Designing a minibinder against a PEBP family protein from Pseudomonas

The target is a PEBP family protein from Pseudomonas, and the sequence shown may be one domain of it.

Target sequence: MLSRLLGRVLRGRSATENKLIWNQKAVAFAPVNIDLRSPAFASMQQIPVSHVGSAAGGNLSPALEWSGLPPGTKELALIIEDGDAALPFAFVHAIAVGITPELNGLPVGALSSASRGLVTLGRNSFGSTTYSGPSPLRGHGPHRYSFQLLALDRALYFESPPNRTQLLRAMTGAVIGRGRLDGVHERS

Starting minibinder: MHKEIKEVLEEGVKFFSKIYDMLARNGFYDMDALLRYMASVFKELVDKGYKELGIDKKLNEEHVDYIIELFKKYSELVDTKKLKKYLKKEIQ

Computed backbone of the complex, before any changes:
Amino acid sequence: MLSRLLGRVLRGRSATENKLIWNQKAVAFAPVNIDLRSPAFASMQQIPVSHVGSAAGGNLSPALEWSGLPPGTKELALIIEDGDAALPFAFVHAIAVGITPELNGLPVGALSSASRGLVTLGRNSFGSTTYSGPSPLRGHGPHRYSFQLLALDRALYFESPPNRTQLLRAMTGAVIGRGRLDGVHERS
Amino acid sequence: MHKEIKEVLEEGVKFFSKIYDMLARNGFYDMDALLRYMASVFKELVDKGYKELGIDKKLNEEHVDYIIELFKKYSELVDTKKLKKYLKKEIQ
């Protein structure tokens, strides 16, 4: 009788666009000059099952490609957030820092401990330093997963894997460009 | 309490217990805001659940006590004292 009621109730309570790190003061003033893409999915299209969370998928981070880094970029940071999470804040799926501006992409699975040489991993909302793929609540509707690449004019240092708050604080005043790719996933 | 209401509340408690404990262990910054959000969600679950069943009932102390009992069962870290306070404030 009350099929999917929890998901239906939460549908009107998703985090808003304003909660993404993209829209915080430290980030929002930077020009949108980076072209961020994935060979796995186009903007606003379904994220393939290989990149969906372990319950239903392969839980591998998708390959990413980018261009248009501004002059003066010393380091890149990547944060993946679910802005449609059934929470009063965006839910973090991955953080990577220490990405050299000499790279123009990351391979499949790069957001794991096995690929530490390419990135330094931060702590996501699951308490993990490894990419946690989409696994939205059944009946909540489609979720947008925002891949947000930030160009920094300095290298950041962290004593331990940074969480979102630590990352945002550390990059205040340092963000000189940004790019974004949104993918979609839904469980019915 | 109606069986389907119990089932929805248990589903909600299992969902939020996982989220709350995970965020608390990760040192997330505003756990009190999450508790207030949860209380609001449970009020809507009860009220909308009864409405869909055609029963003229809303959140009351029986539901609050049951929700707290469930959180004590499924969560390691939820502040049930604060949550109970916020749930009671949602009773109209």

Every structure here is a model, and every effect on binding is a computed estimate of the interface, not a laboratory measurement.

What happens if the binder's loop after helix 1 swaps an aromatic residue for an acidic one, F28D, while helix 4 takes Y86F? In the starting design, the binder's Phe28 packs against the target's Phe89, and Tyr86 has no steady contact with the target. The calculation strongly favors the pair, so this variant becomes the incumbent. Asp28 now sits against the target's Asn163 and hydrogen-bonds to Thr165. Next to it, the binder's Tyr29 takes up packing on Phe89 and a hydrogen bond to Ser125, while Leu34 also reaches Phe89. Phe86 still touches nothing on the target. A likely reason is polarity: an acidic side chain can hydrogen-bond to Thr165, and phenylalanine cannot.

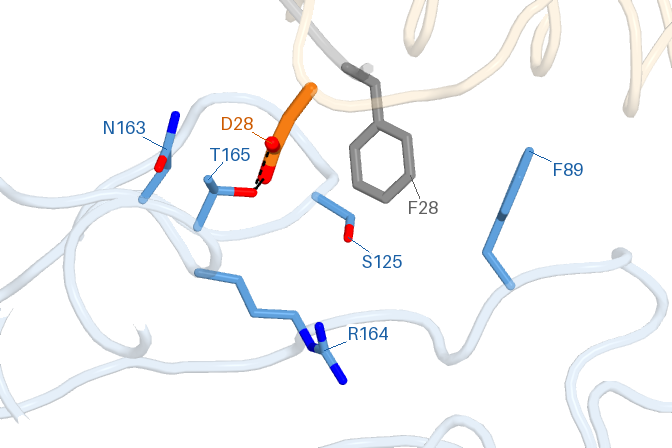
F28D, with the old side chain in gray, the new one in orange and the target's Phe89, Ser125, Asn163, Arg164 and Thr165 in blue. The close-ups each come from a single predicted structure, whose polar contacts are dashed; the discussion ignores those that don't recur across predictions.

Can larger side chains fill more space along helix 1? V8W and E11M test this together. The incumbent's Val8 packs on the target's Leu2 and Leu5, and Glu11 lies against Leu6. The variant is expected to be a weaker binder, so the incumbent stays. Trp8 keeps both leucines, but Met11 shifts to Leu2 and Ser3. Elsewhere, the binder's Glu4 loses Leu2, and Leu45 loses Leu6 and Val9. The added bulk may disturb neighboring contacts, though the pair doesn't show which substitution matters more.

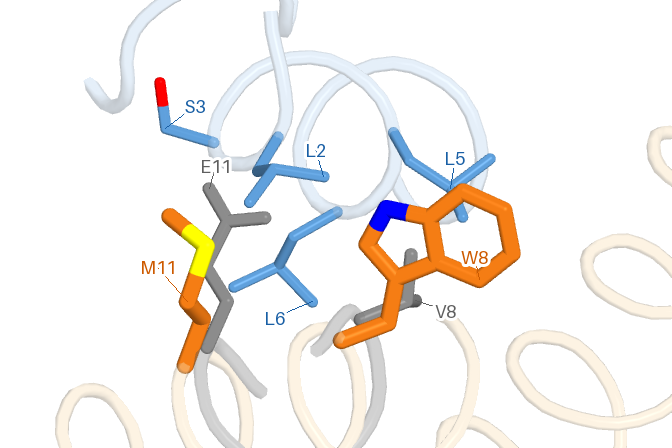
V8W and E11M beside the target's Leu2, Ser3, Leu5 and Leu6.

Would a bigger aromatic in the loop and a polar residue in helix 2 suit the target? The substitutions are Y29W and L45N. Tyr29 packs on the target's Phe89 and hydrogen-bonds to Ser125, while the binder's Leu45 nestles among Leu5, Leu6 and Val9. The calculation disfavors this variant by a large margin, and the incumbent is kept. Trp29 holds on to Phe89 but loses the hydrogen bond to Ser125, and Asn45 touches only Leu6. A polar side chain is probably a poor match for the greasy patch around position 45, but the loss at Tyr29 could contribute as well.

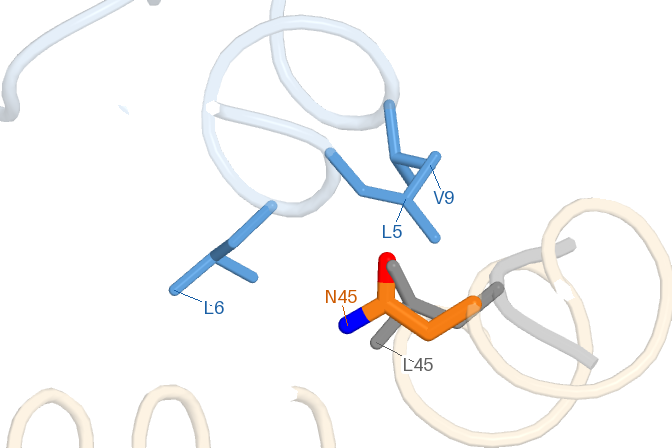
L45N beside the target's Leu5, Leu6 and Val9.

Does the far end of helix 2 need its acidic residue? E52K reverses a charge there, and L53A trims the neighboring side chain. Glu52 packs on the target's Leu2 and forms a salt bridge with Arg8; Leu53 also packs on Leu2. The calculation sees the variant as roughly equal to the incumbent, which remains in place. Lys52 packs on Leu2 and Leu5 despite sitting near the like-charged Arg8, and Ala53 has no steady contact. Asp28 gains a hydrogen bond to the backbone of Arg164, while Lys48 loses Leu5. Extra packing by Lys52 may offset the lost salt bridge, but the contacts don't settle it.

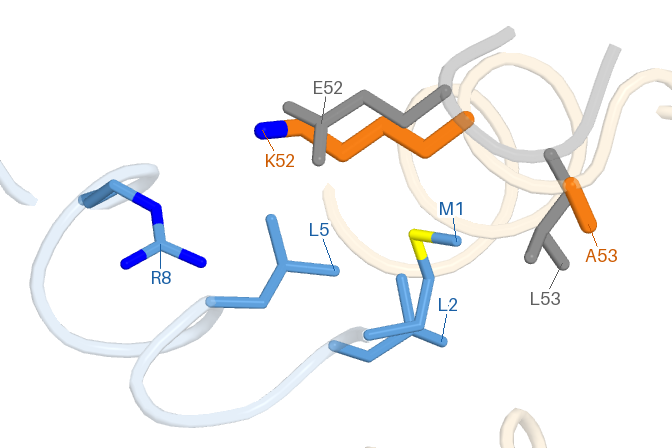
E52K and L53A beside the target's Met1, Leu2, Leu5 and Arg8.

Can the acidic group move one place along the loop? D28A removes it from position 28, and Y29E puts one at position 29. In the incumbent, Asp28 packs on the target's Asn163 and hydrogen-bonds to Thr165, while Tyr29 covers Phe89 and hydrogen-bonds to Ser125. The variant is expected to be a far weaker binder and isn't carried forward. Glu29 does hydrogen-bond to Thr165, but Ala28 has no steady contact, Phe89 loses its aromatic partner at position 29, and Asn26 loses its hydrogen bond to the backbone of Asn124. Glutamate seems to recover the polar contact without replacing tyrosine's aromatic surface.

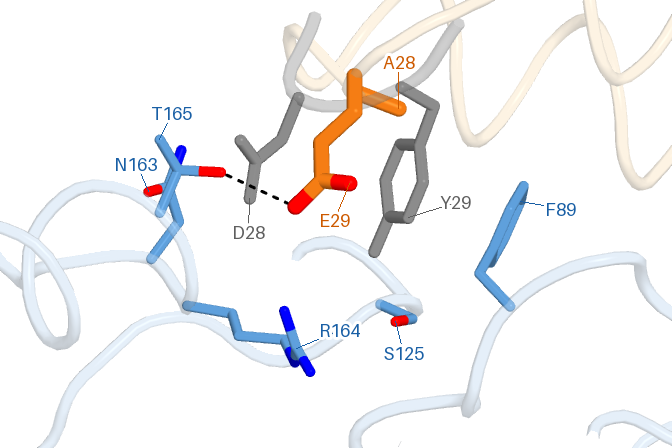
D28A and Y29E beside the target's Phe89, Ser125, Asn163, Arg164 and Thr165.

What if position 28 becomes alanine while Tyr29 stays, and E4D shortens an acid near the start of helix 1? Glu4 packs on the target's Leu2, and Asp28 makes its contacts with Asn163 and Thr165. This variant, with D28A and E4D, is disfavored by the calculation, and the incumbent holds. Asp4 still reaches Leu2 and Ala28 still rests on Asn163, but the hydrogen bond to Thr165 is gone. The binder's Val8 also loses Leu2, and Leu34 loses Phe89. Alanine's inability to hydrogen-bond through its side chain is a plausible cause, although E4D may share in the effect.

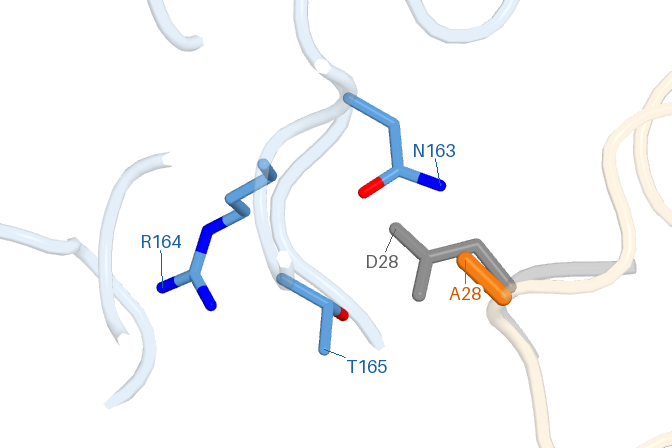
D28A beside the target's Asn163, Arg164 and Thr165.

How much do residues at the edge of the contact area matter? D30Q changes the end of the loop, and A33G changes the start of helix 2. Asp30 only grazes the target's Phe89, and Ala33 has a similarly slight touch on Pro88. The variant is predicted to bind less well, so it is set aside. Neither Gln30 nor Gly33 has a steady contact, while the binder's Leu23 gains packing on Ser125. Such small changes at the interface don't explain the result.

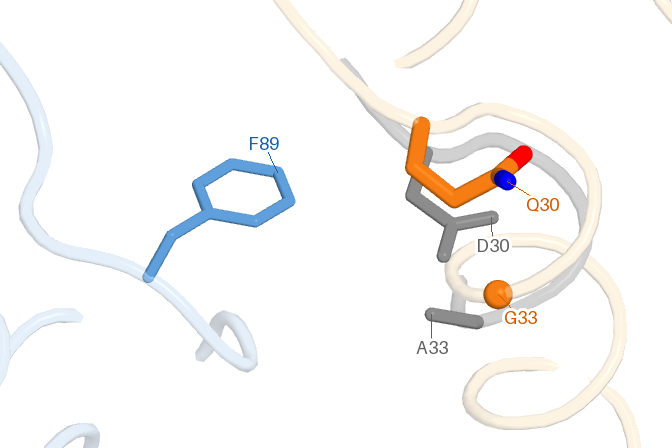
D30Q and A33G near the target's Phe89.

Is there room for two more aromatics facing the target's first helix? E11W and V41Y put one on each of the binder's first two helices. Glu11 packs on the target's Leu6, and Val41 on Leu10 and Arg13. The calculation comes out heavily against the pair, leaving the incumbent unchanged. Trp11 moves to Ser3, whereas Tyr41 gains packing on Leu6 and Val9 and a hydrogen bond to the backbone of Leu6. In the surroundings, Phe15 loses Leu6, Leu45 loses Val9 and Lys48 loses Leu5. The new side chains may simply be too large to fit without displacing their neighbors.

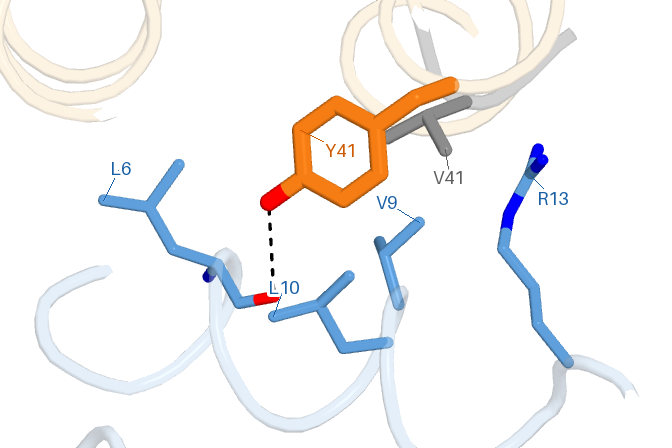
V41Y beside the target's Leu6, Val9, Leu10 and Arg13.

Can a small aliphatic residue stand in for a well-connected tyrosine? Y37V is tried in helix 2 alongside E52M. Tyr37 packs on the target's Leu10, Arg13, Ala86, Leu87 and Pro88, and hydrogen-bonds to the backbone of Arg13 and Ala86; Glu52 has Leu2 and its salt bridge with Arg8. The predicted binding is nearly unchanged, and the incumbent stays. Val37 retains only Pro88, while Met52 packs on Leu2 and Leu5. The binder's Leu23, Tyr29 and Ala33 pick up contacts with Phe91, Ser125 and Pro88 respectively, but Val8, Ile19 and Lys48 each lose one. The gains may balance the losses, though so mild a result is hard to read from contacts alone.

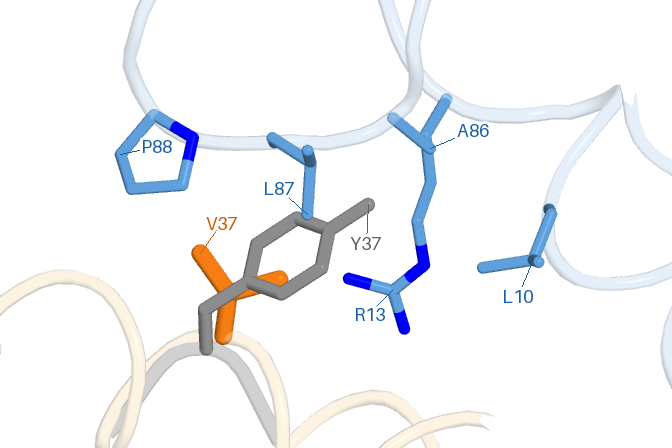
Y37V beside the target's Leu10, Arg13, Ala86, Leu87 and Pro88.

Does the lysine in helix 2 have to be long and charged? K48T shortens it, and E90Y changes a residue in helix 4. Lys48 packs on the target's Leu5, and Glu90 has no steady contact. This variant is neutral by the calculation and doesn't replace the incumbent. Thr48 still packs on Leu5, and Tyr90 stays clear of the target. The contact at position 48 apparently doesn't depend on lysine's charge.

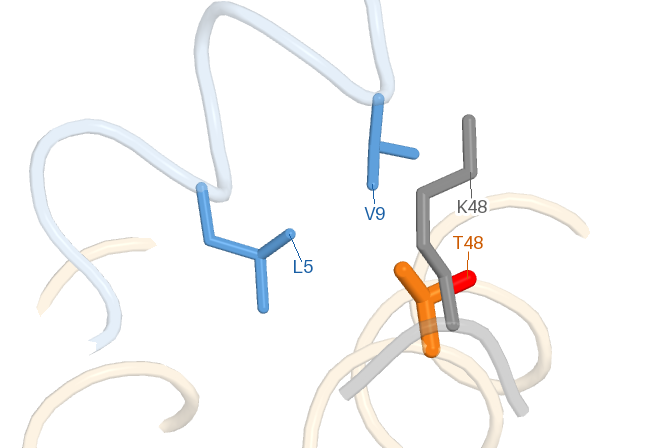
K48T beside the target's Leu5 and Val9.

What if the polar residues flanking the loop turn hydrophobic? N26L sits at the end of helix 1, and D30I in the loop itself. The side chain of Asn26 hydrogen-bonds to the backbone of the target's Asn124, while Asp30 just brushes Phe89. The variant is expected to be a much weaker binder, and the incumbent survives. The model doesn't place this complex reliably, so there are no new contacts to trust. One likely factor is that leucine's side chain cannot make the hydrogen bond that asparagine makes, but D30I may matter too.

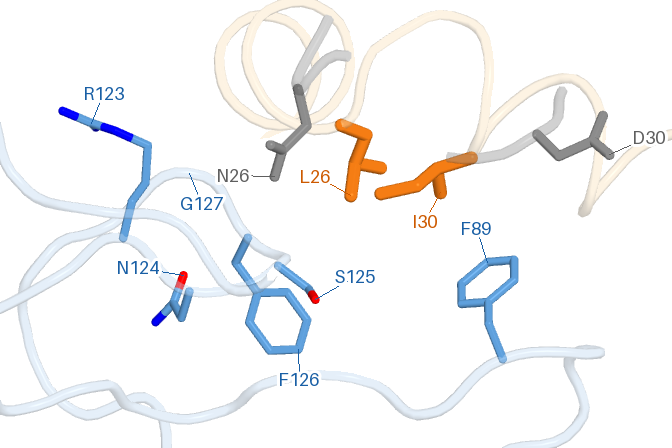
N26L and D30I near the target's Phe89, Arg123, Asn124, Ser125, Phe126 and Gly127.

Will close relatives of two buried hydrophobic residues do the same job? F15Y adds a hydroxyl in helix 1, and L45M exchanges one flexible hydrophobic side chain for another in helix 2. Phe15 packs on the target's Leu6, Leu10 and Leu137, and Leu45 on Leu5, Leu6 and Val9. The calculation finds little to separate this variant from the incumbent, which is retained. Tyr15 keeps all its partners, and Met45 gives up only Leu5. Similar size and largely hydrophobic character probably explain the tolerance.

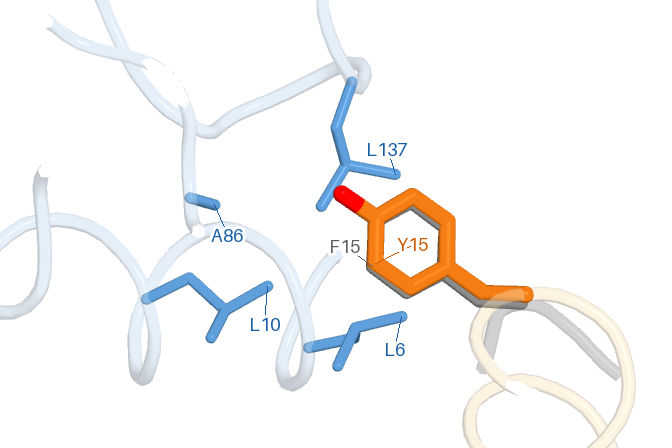
F15Y beside the target's Leu6, Leu10, Ala86 and Leu137.

Can helix 1 be more polar at one position and more aromatic at another? I19Q and M22W try both. Ile19 packs on the target's Leu87, and Met22 on Phe126. The calculation favors the variant, which becomes the incumbent with F28D and Y86F still in place. Gln19 stays on Leu87 and Trp22 on Phe126, and the binder's Leu53 gains Met1. Tryptophan offers a broad aromatic surface to Phe126, which may help, but the contributions of the two substitutions aren't separated.

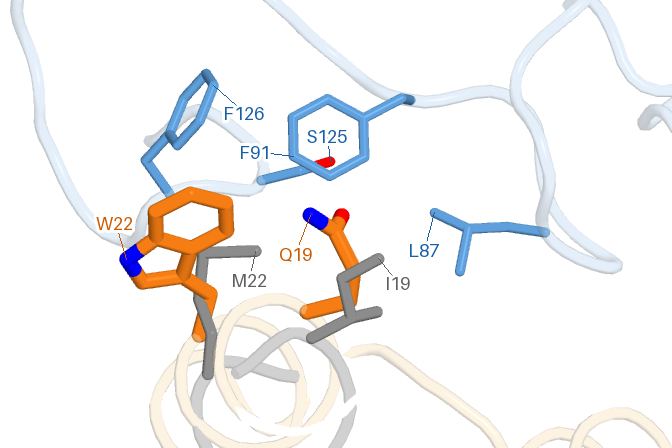
I19Q and M22W beside the target's Leu87, Phe91, Ser125 and Phe126.

Can helix 2 give up both of its acids that face arginines? E44W and E52L replace them with hydrophobic residues. Glu44 packs on the target's Val9 and forms a salt bridge with Arg13; Glu52 packs on Leu2 and pairs with Arg8. The variant is strongly disfavored, and the incumbent is kept. Trp44 packs on Val9 and Arg13, and Leu52 on Leu2, but both salt bridges vanish. There are scattered gains, including a hydrogen bond from Trp22 to the backbone of Phe126, while Glu4 loses its hydrogen bond to the backbone of Met1. Losing both negative charges near arginines probably hurts; E52K and E52M were tolerated in their own pairs, so losing the Arg8 bridge alone seems an insufficient explanation.

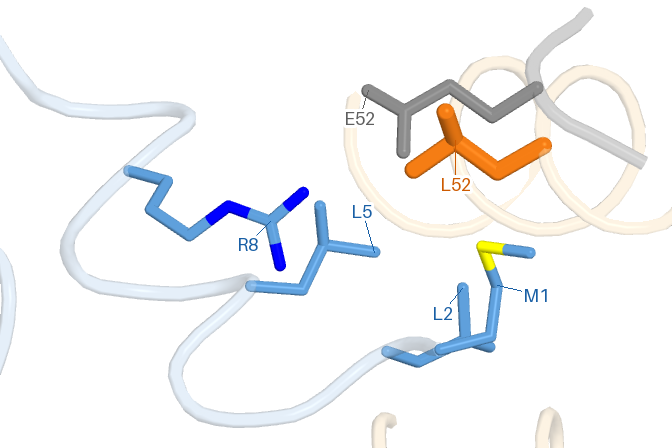
E52L beside the target's Met1, Leu2, Leu5 and Arg8.

Could histidine serve in the loop where aspartate sits? D28H is combined with L53I in helix 2. Asp28 now packs on the target's Asn163 and Thr165 and hydrogen-bonds to Thr165 and to the backbone of Arg164 and Thr165; Leu53 packs on Met1 and Leu2. The variant is expected to bind far more weakly, so the incumbent remains. His28 keeps only Asn163, and Ile53 only Leu2. Leu23 gains Phe91, but Tyr37 loses a hydrogen bond to the backbone of Leu87. Histidine lacks aspartate's negative charge and doesn't recover its hydrogen bonds here, which is the likelier problem, though L53I is not ruled out.

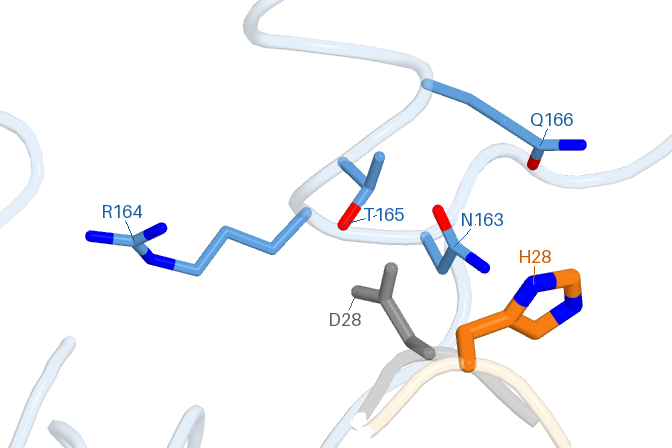
D28H beside the target's Asn163, Arg164, Thr165 and Gln166.

Would a larger ring at position 34 and a positive charge at position 53 extend the reach of helix 2? The substitutions are L34F and L53R. Leu34 packs on the target's Pro88 and Phe89, and Leu53 on Met1 and Leu2. The calculation disfavors the variant, and it is not adopted. Phe34 adds Leu87 to its contacts, but Arg53 has no steady partner. Glu4 loses its hydrogen bond to the backbone of Met1, Phe15 loses Leu6 and Tyr37 loses Leu10. A charged arginine is probably ill suited to the hydrophobic Met1 and Leu2, but the effect of L34F can't be excluded.

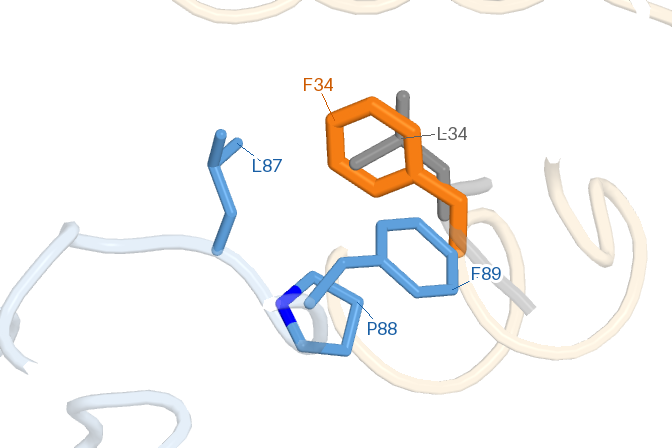
L34F beside the target's Leu87, Pro88 and Phe89.

The best design overall is therefore the one carrying F28D, Y86F, I19Q and M22W, predicted to be a far stronger binder than the starting minibinder.

Final minibinder: MHKEIKEVLEEGVKFFSKQYDWLARNGDYDMDALLRYMASVFKELVDKGYKELGIDKKLNEEHVDYIIELFKKYSELVDTKKLKKFLKKEIQ

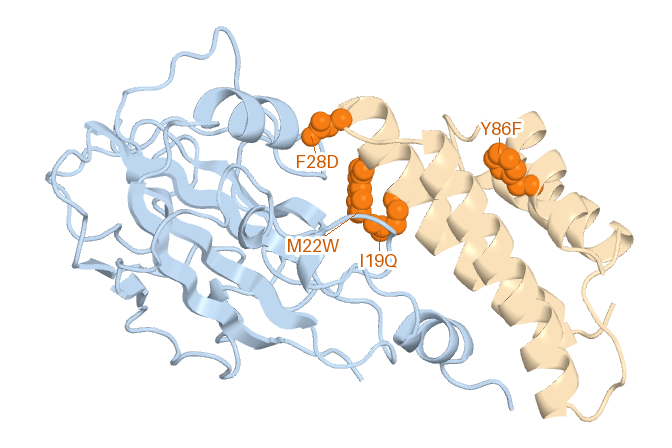
The whole final complex, with the target in pale blue, the binder in pale orange and the side chains that differ from the start as orange spheres.

What does this target want from a binder? In the loop, the predictions favor aspartate at position 28, where it can hydrogen-bond around Thr165; phenylalanine, alanine and histidine all fare worse, always alongside another substitution. Next to it, tyrosine at position 29 serves both Phe89 and Ser125, and neither tryptophan nor glutamate matches it in the pairs tried. Asparagine at position 26 looks worth keeping for the backbone of Asn124.

Against the target's first helix, position 45 needs a hydrophobic side chain: methionine is tolerated, while asparagine appears in a much weaker variant. Position 15 accepts phenylalanine or tyrosine. Glutamate at position 44 suits Arg13, though its replacement was tested only with E52L. Glutamine at position 19 and tryptophan at position 22 are favored as a pair.

Other sites are more forgiving. Valine at position 37, threonine at 48, and lysine or methionine at 52 all appear in variants predicted to do about as well as the incumbent. What the predictions advise against is extra bulk at positions 8, 11 and 41, and arginine at position 53, with the caution that each was tested only in company.